Mutating a minibinder against a gamma-glutamylcyclotransferase family protein

The target is a gamma-glutamylcyclotransferase family protein from a Planctomycetota bacterium, or possibly one domain of it.

Target sequence: MPRNFWLWKGKTSRKRFETMENSIRLWVYGTLKQGGRLHDAMNGASFMGEYRSVAGYQLVRVGWYPGLVASVSEDTSQTVAGELYDVPERMLEHLDQVEGAPFLFRREQIFLVGFSDPVEAYFYQGAIDGKPVVPNGEWPVA

Starting minibinder, 64 residues: MDYSYLEEMSTEELEELDDKISAAMEAGEPLNFEFKGITYDEGWDANDLSIAIQLELLKRERQQ

Predicted structure:
């Protein structure tokens, strides 16, 4: 998004205000979801709907939070359930901090069923050996 | 927060500490326990501490 969003065509209008802020599409599947332990970190983002990932991804249970990984088994039909948000770029530093990015988790692109553009999601970067697979790619929330 | 003290803990102790944190987080409760002479209570950011522990464990794994 252009950094000089305020004087487009040199005139003031309500339409210029509507295009002022850079944002990204962030898909969340765990503690950042509605009802999740850390959902308050999403305050300021706009909910866009529920989506499943395309096939080839799974969740592992890291601890009190899940981790998204590409499927490593022969069963590549797995998908993950999550929520899509429009997230102002100013929130990303804090969200990265909450997720221990870039070393524990890393924001990378993923495709969702029913959404044409790629979006970003936090991918787990740690070891997965011995970690249980989350059933149906659905992390429980309260 | 300075988490350098975690470097003095064994891998087993780090895992035990993280288990206690996970139990509190799963219960939806603030930290409320003592471990190795340190009191962990509501003044601690449990998520931030859990991340710090996991980063230390990941560092050790990559040095093997």
């Amino acid at each position: 998004m252009p950094r000089n969003f305020w004087l487009w065509k040199g005139k003031t209008s309500r339409k210029r205000f509507e295009t002022m802020e850079n944002s990204i599409r962030l898909w969340v599947y765990g503690t950042l979801k509605q009802g999740g332990r850390l959902h308050d970190a999403m305050n300021g983002a706009s909910f866009m709907g529920e989506y499943r990932s395309v096939a080839g991804y799974q969740l592992v249970r890291v601890g009190w939070y899940p981790g998204l990984v590409a499927s490593v088994s022969e069963d590549t039909s797995q998908t993950v359930a999550g929520e899509l948000y429009d997230v102002p770029e100013r929130m990303l530093e804090h969200l990265d901090q909450v997720e221990g990015a870039p070393f524990l988790f890393r924001r990378e692109q993923i495709f969702l069923v029913g959404f044409s553009d790629p979006v970003e999601a936090y991918f787990y970067q740690g070891a997965i050996d011995g970690k249980p697979v989350v059933p149906n790619g659905e992390w429980p929330v309260a | 927060m300075d988490y350098s003290y975690l470097e003095e803990m064994s891998t087993e102790e780090l895992e035990e500490l993280d288990d206690k944190i996970s139990a509190a987080m799963e219960a939806g409760e603030p930290l409320n326990f003592e471990f190795k002479g340190i009191t962990y209570d509501e003044g601690w950011d449990a998520n931030d501490l859990s991340i710090a522990i996991q980063l230390e464990l990941l560092k050790r794994e990559r040095q093997q």

The site consists mostly of loops. Binder helix 2 meets target Arg37, Arg61 and Trp64, while helix 3 runs past target Leu38, Trp64 and Val98 toward Gly100, Phe103 and Leu104. The structures and every effect on binding are computed, not measured. Each step mutates the best design so far, the baseline, and is compared with it.

1. Once E26Q, S50A and R62F are introduced, the predicted interaction weakens sharply. In the baseline, binder Glu26 forms a salt bridge with target Arg61, binder Ser50 hydrogen-bonds to target Trp64, and binder Arg62 only grazes target Gln125. The variant cannot be placed reliably. Losing the charge or the hydroxyl could be responsible, but the mutations are not separated here.

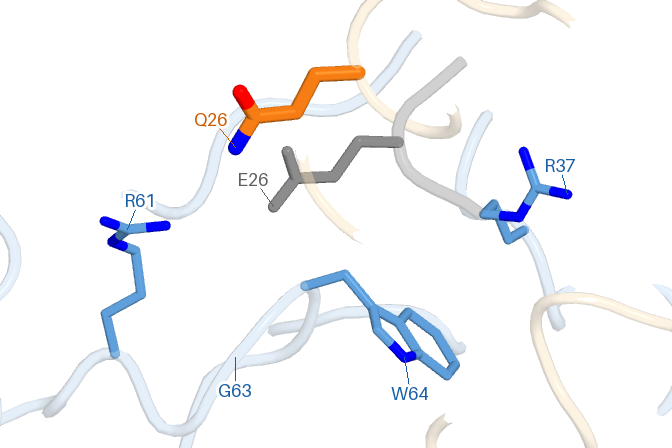
E26Q is shown with target Arg37, Arg61, Gly63 and Trp64, with the old side chain gray, the new one orange and the target residues blue. Throughout, dashed lines are the polar contacts of just the one model drawn; only those that persist from model to model count as bonds in the text.

2. If S50T is made, binding is likely to be better. Threonine on helix 3 keeps the hydrogen bond to target Trp64 and adds packing against both Trp64 and Tyr65, presumably through its extra methyl group. Binder Leu58 also gains contact with target Leu104. This becomes the baseline.

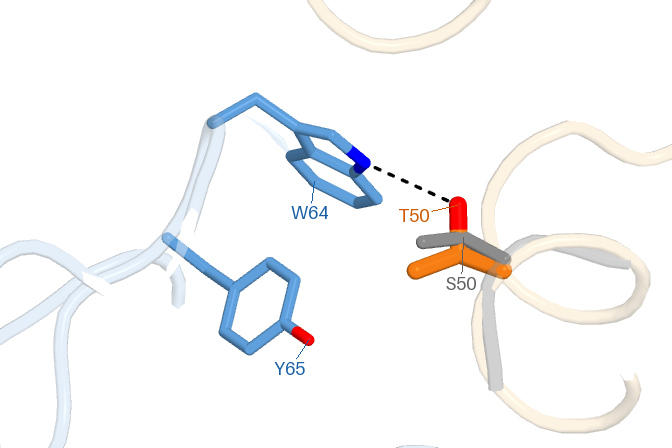
S50T is shown beside target Trp64 and Tyr65.

3. Predicted binding by the E26H, Q54R variant falls far behind the baseline. Binder Glu26 pairs with target Arg61 and leans on Trp64, while binder Gln54 rests against target Leu104. The variant has no dependable binding geometry. Removing an acid and adding a base may suit this arginine-bearing site poorly.

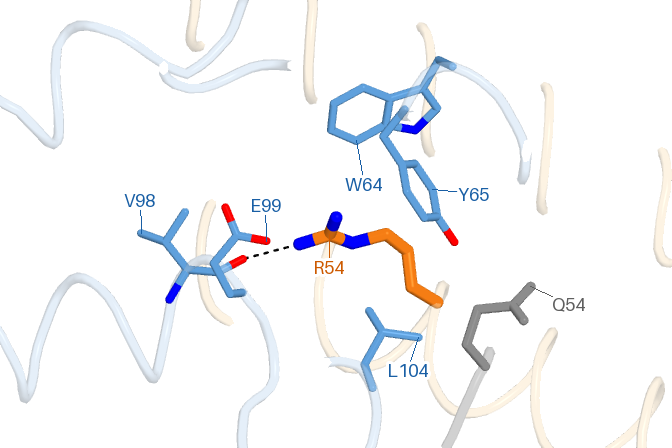
Q54R is shown with target Trp64, Tyr65, Val98, Glu99 and Leu104.

4. The M25E variant gives a large loss in predicted affinity. Like methionine, glutamate at this helix 2 position makes a backbone hydrogen bond with target Arg37 and touches Trp64, and it also packs against Arg37. However, binder Glu26 loses its packing with target Trp64, and binder Leu58 with target Leu104. A charge beside the indole ring may be costly to desolvate.

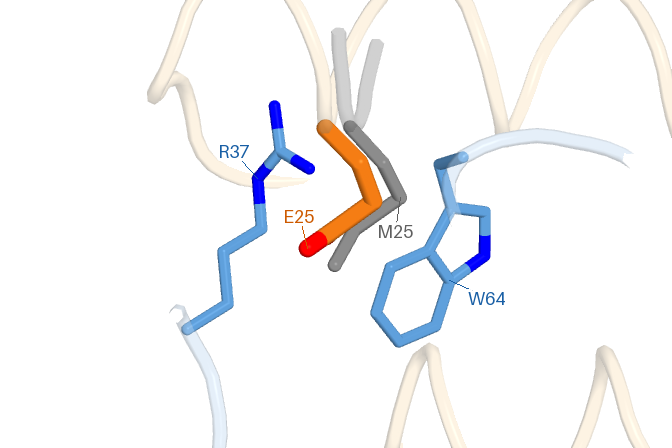
M25E is shown beside target Arg37 and Trp64.

5. Once M25E, I51L and Q54N are introduced, the modelled interaction weakens greatly. The original residues contact target Arg37, Trp64, Gly100 and Leu104, but their replacements cannot be located with confidence. M25E is already unfavorable alone, and the other mutations do not rescue it.

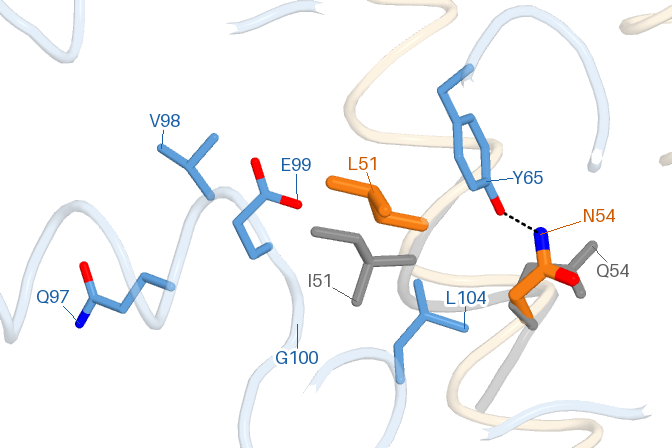
I51L and Q54N are shown with target Tyr65, Gln97 through Gly100, and Leu104.

6. If L58I is made, binding is likely to be comparable. Either isomer packs from helix 3 against target Leu104, suggesting that this hydrophobic contact is indifferent to where the side chain branches. The baseline keeps leucine.

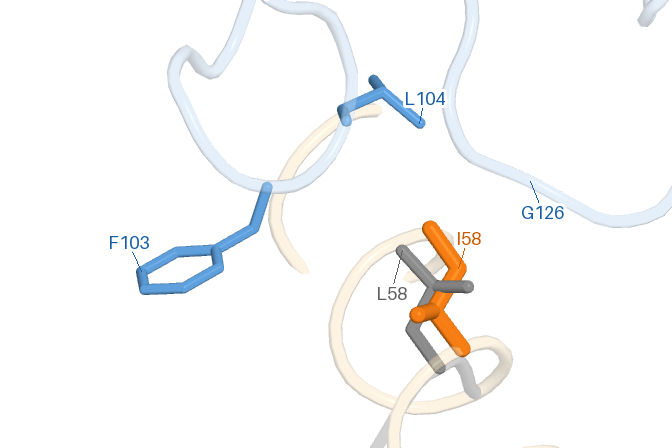
L58I is shown with target Phe103, Leu104 and Gly126.

7. Binding by the Q54I variant is predicted to trail the baseline badly. Binder Gln54 lies against target Leu104, yet a hydrophobic replacement yields no convincing complex. That contact alone does not explain the result, though glutamine's reach or polar tip may matter.

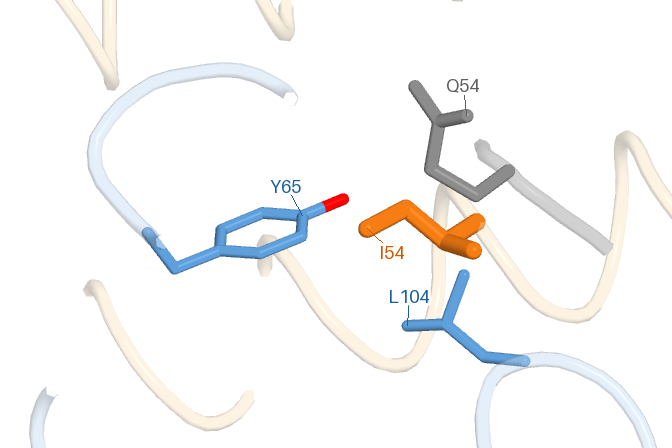
Q54I is shown beside target Tyr65 and Leu104.

8. The G28E variant leaves predicted affinity about level. This binder loop position only brushes target Arg37 with either residue, and the added carboxylate makes no salt bridge. Glycine stays.

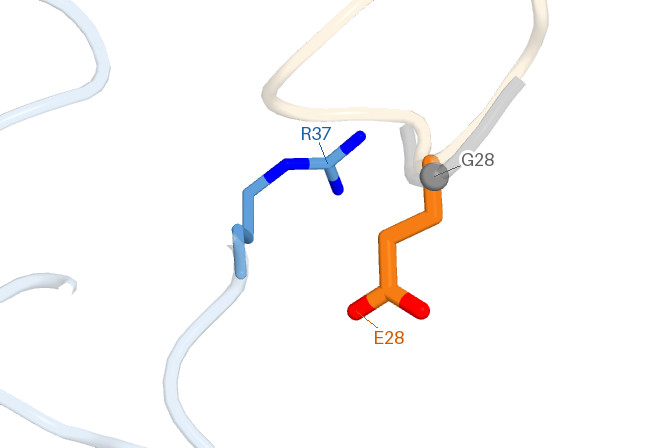
G28E is shown near target Arg37.

9. Once Q54K is introduced, the computed interaction weakens markedly. Glutamine's contact with target Leu104 gives way to an uncertain placement of the binder. Lysine is long and unbranched, so reach alone seems insufficient, and the neutral amide may be what fits.

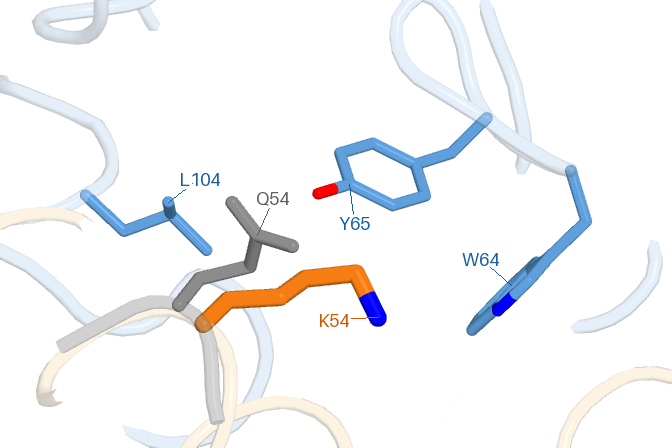
Q54K is shown with target Trp64, Tyr65 and Leu104.

10. If S22V, N47H and L55F are made, binding is likely to be much poorer. In the baseline, Ser22 skims target Gly63 and Trp64, and Leu55 meets target Phe103. Binder Asn47 nestles against target Leu38 and Trp64 and hydrogen-bonds to the Val98 backbone. No trustworthy arrangement emerges for the variant. Disturbing the asparagine is a plausible cause, though it is not isolated.

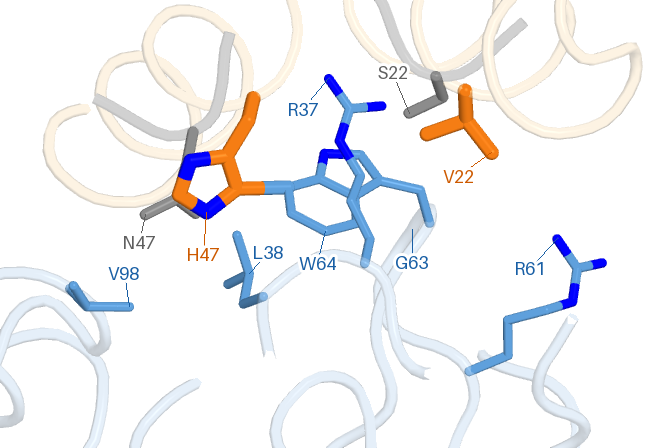
N47H and S22V are shown with target Arg37, Leu38, Arg61, Gly63, Trp64 and Val98.

11. Predicted binding by the E26H variant lags far behind the baseline, and its docking is unresolved. Histidine lacks the negative charge that pairs with target Arg61, which probably explains the loss. This mutation could therefore account for step 3 without any contribution from Q54R.

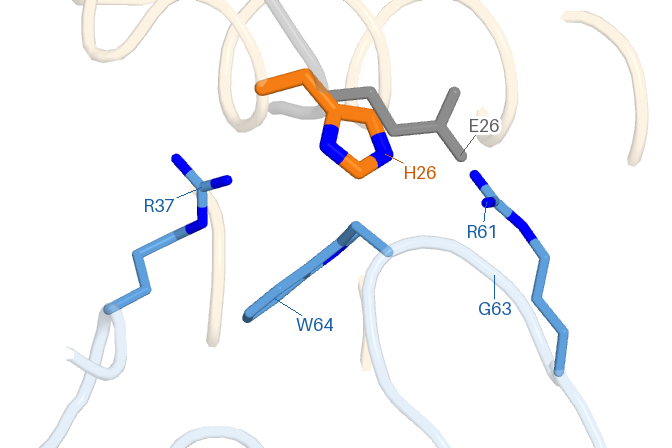
E26H is shown with target Arg37, Arg61, Gly63 and Trp64.

12. The I51L, L58M variant brings a large drop in predicted affinity. Binder residue 51 keeps target Gly100 and adds Glu99, while binder residue 58 keeps target Leu104 and adds Gln125. Meanwhile, binder Glu26 stops packing against target Trp64. Touching more residues need not mean fitting better, and these contacts offer no clear explanation.

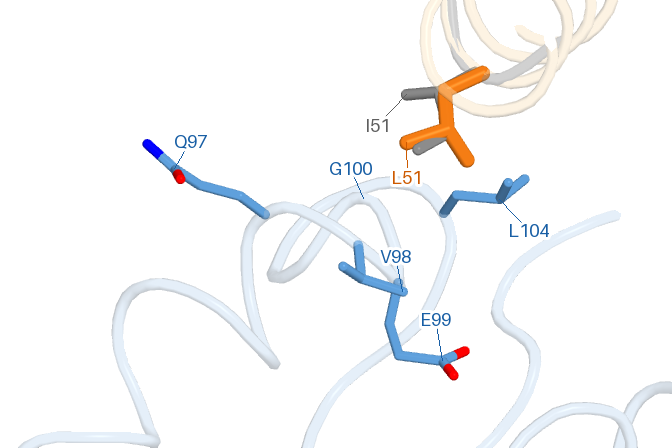
I51L is shown with target Gln97 through Gly100, and Leu104.

13. Once S22P is introduced, the predicted interaction weakens severely. Serine makes only glancing contact with target Gly63 and Trp64, yet the proline variant finds no reliable position. Proline lacks a backbone amide hydrogen and may distort helix 2, which also carries binder Met25 and Glu26.

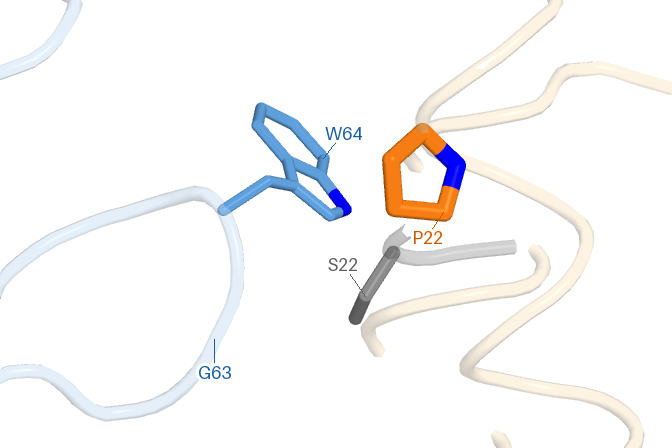
S22P is shown beside target Gly63 and Trp64.

14. If N47T is made, binding is likely to be far poorer, and the modelled complex becomes uncertain. Threonine is polar but shorter and branched near the backbone. It probably cannot reproduce asparagine's hydrogen bond to the target Val98 backbone while fitting against Leu38 and Trp64.

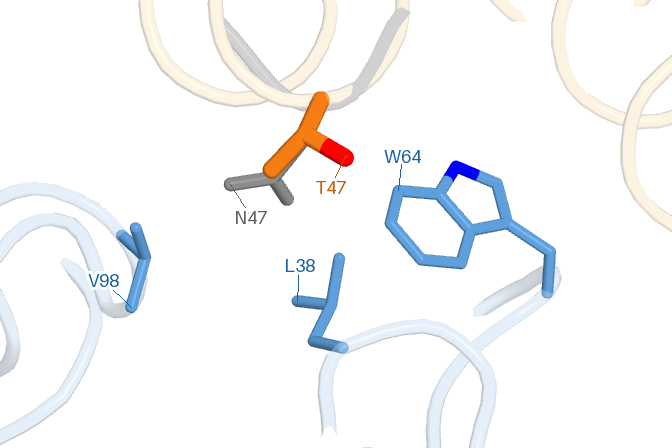
N47T is shown with target Leu38, Trp64 and Val98.

15. Binding by the N47D, L55F, R62K variant is expected to fall far short of the baseline. Beforehand, binder Asn47 bonds to the target Val98 backbone, while binder Leu55 and, marginally, Arg62 touch target Phe103. The new contacts cannot be assigned reliably. Aspartate has asparagine's shape but cannot donate a hydrogen bond to a carbonyl, a possible cause that this combination leaves unproven.

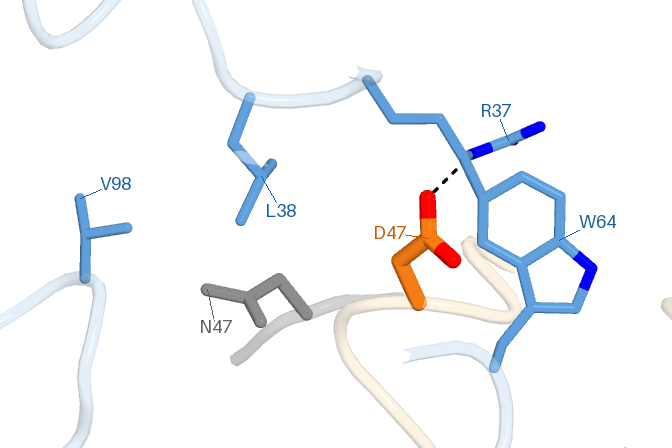
N47D is shown with target Arg37, Leu38, Trp64 and Val98.

16. The I21L, S22T variant gives a gain in predicted affinity. On helix 2, residue 21 gives up its faint contact with target Trp64, while Thr22 packs against target Gly63 and Trp64, which serine only skims. The added methyl may fill a small gap, although Leu21 could contribute indirectly. Both mutations enter the baseline.

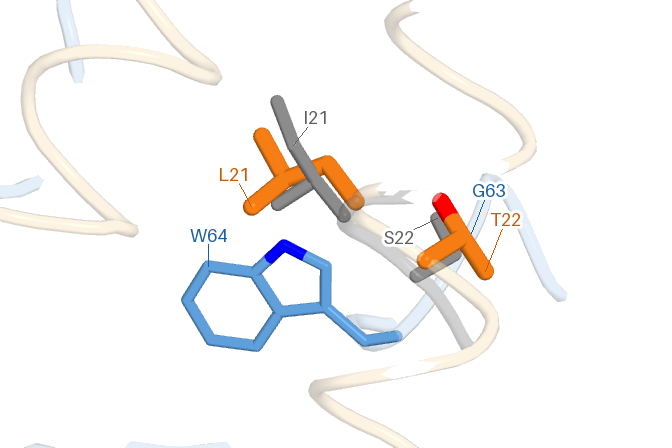
S22T and I21L are shown beside target Gly63 and Trp64.

17. Once N47F is introduced, the computed interaction weakens drastically, leaving no credible binding mode. The phenyl ring cannot replace asparagine's hydrogen bond to the target Val98 backbone, and it may crowd target Leu38 and Trp64.

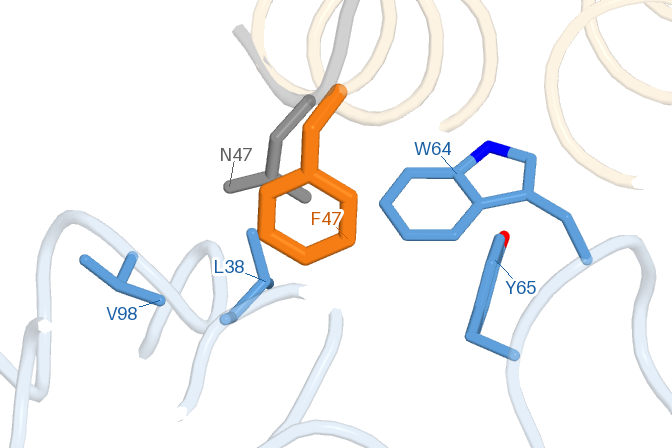
N47F is shown with target Leu38, Trp64, Tyr65 and Val98, with the variant laid onto the earlier design's pose.

18. If A23E, L55Y and L58F are made, binding is likely to be better. Binder Tyr55 keeps leucine's contact with target Phe103, binder residue 58 switches from target Leu104 to Phe103, and binder Ile51 now reaches that ring too. Binder Thr50 loses its packing against target Trp64, and binder residue 23 has no persistent contact before or after. An aromatic cluster around target Phe103 plausibly explains the gain, though no single mutation can be credited. All three are kept.

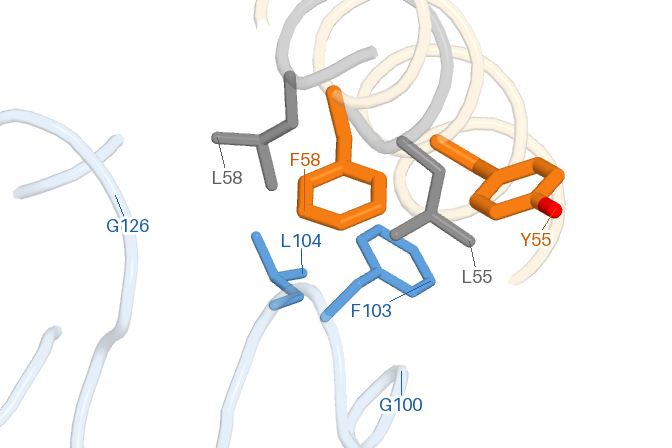
L55Y and L58F are shown with target Gly100, Phe103, Leu104 and Gly126.

The best design is the product of step 18, carrying I21L, S22T, A23E, S50T, L55Y and L58F. It is predicted to bind far better than the starting design, and its interface is modelled with confidence.

Final sequence: MDYSYLEEMSTEELEELDDKLTEAMEAGEPLNFEFKGITYDEGWDANDLTIAIQYELFKRERQQ

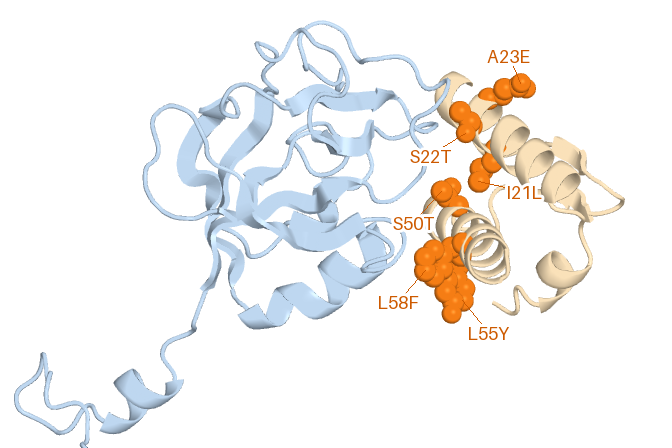
The whole final complex is shown with the target pale blue, the binder pale orange and the side chains that differ from the start as orange spheres.

The predictions favor a binder that packs around two target rings, Trp64 and Phe103, while preserving specific polar contacts. Near Trp64, they favor methionine at binder position 25 and threonine at 50, which both hydrogen-bonds to that ring and packs against target Tyr65. Threonine at 22, introduced together with leucine at 21, adds further packing. The polar anchors appear to be binder Glu26, paired with target Arg61, and binder Asn47, bonded to the target Val98 backbone. Toward target Phe103 and Leu104, the preferred binder has isoleucine at 51, glutamine at 54, and aromatic residues at 55 and 58, the last two supported only in combination.

The predictions disfavor proline at binder position 22, an acid at 25, loss of the acid at 26, and every tested replacement of Asn47 or Gln54, although some were tried only alongside other mutations. Leucine at 51 is suspect too, since it appears only in combinations predicted to bind much worse.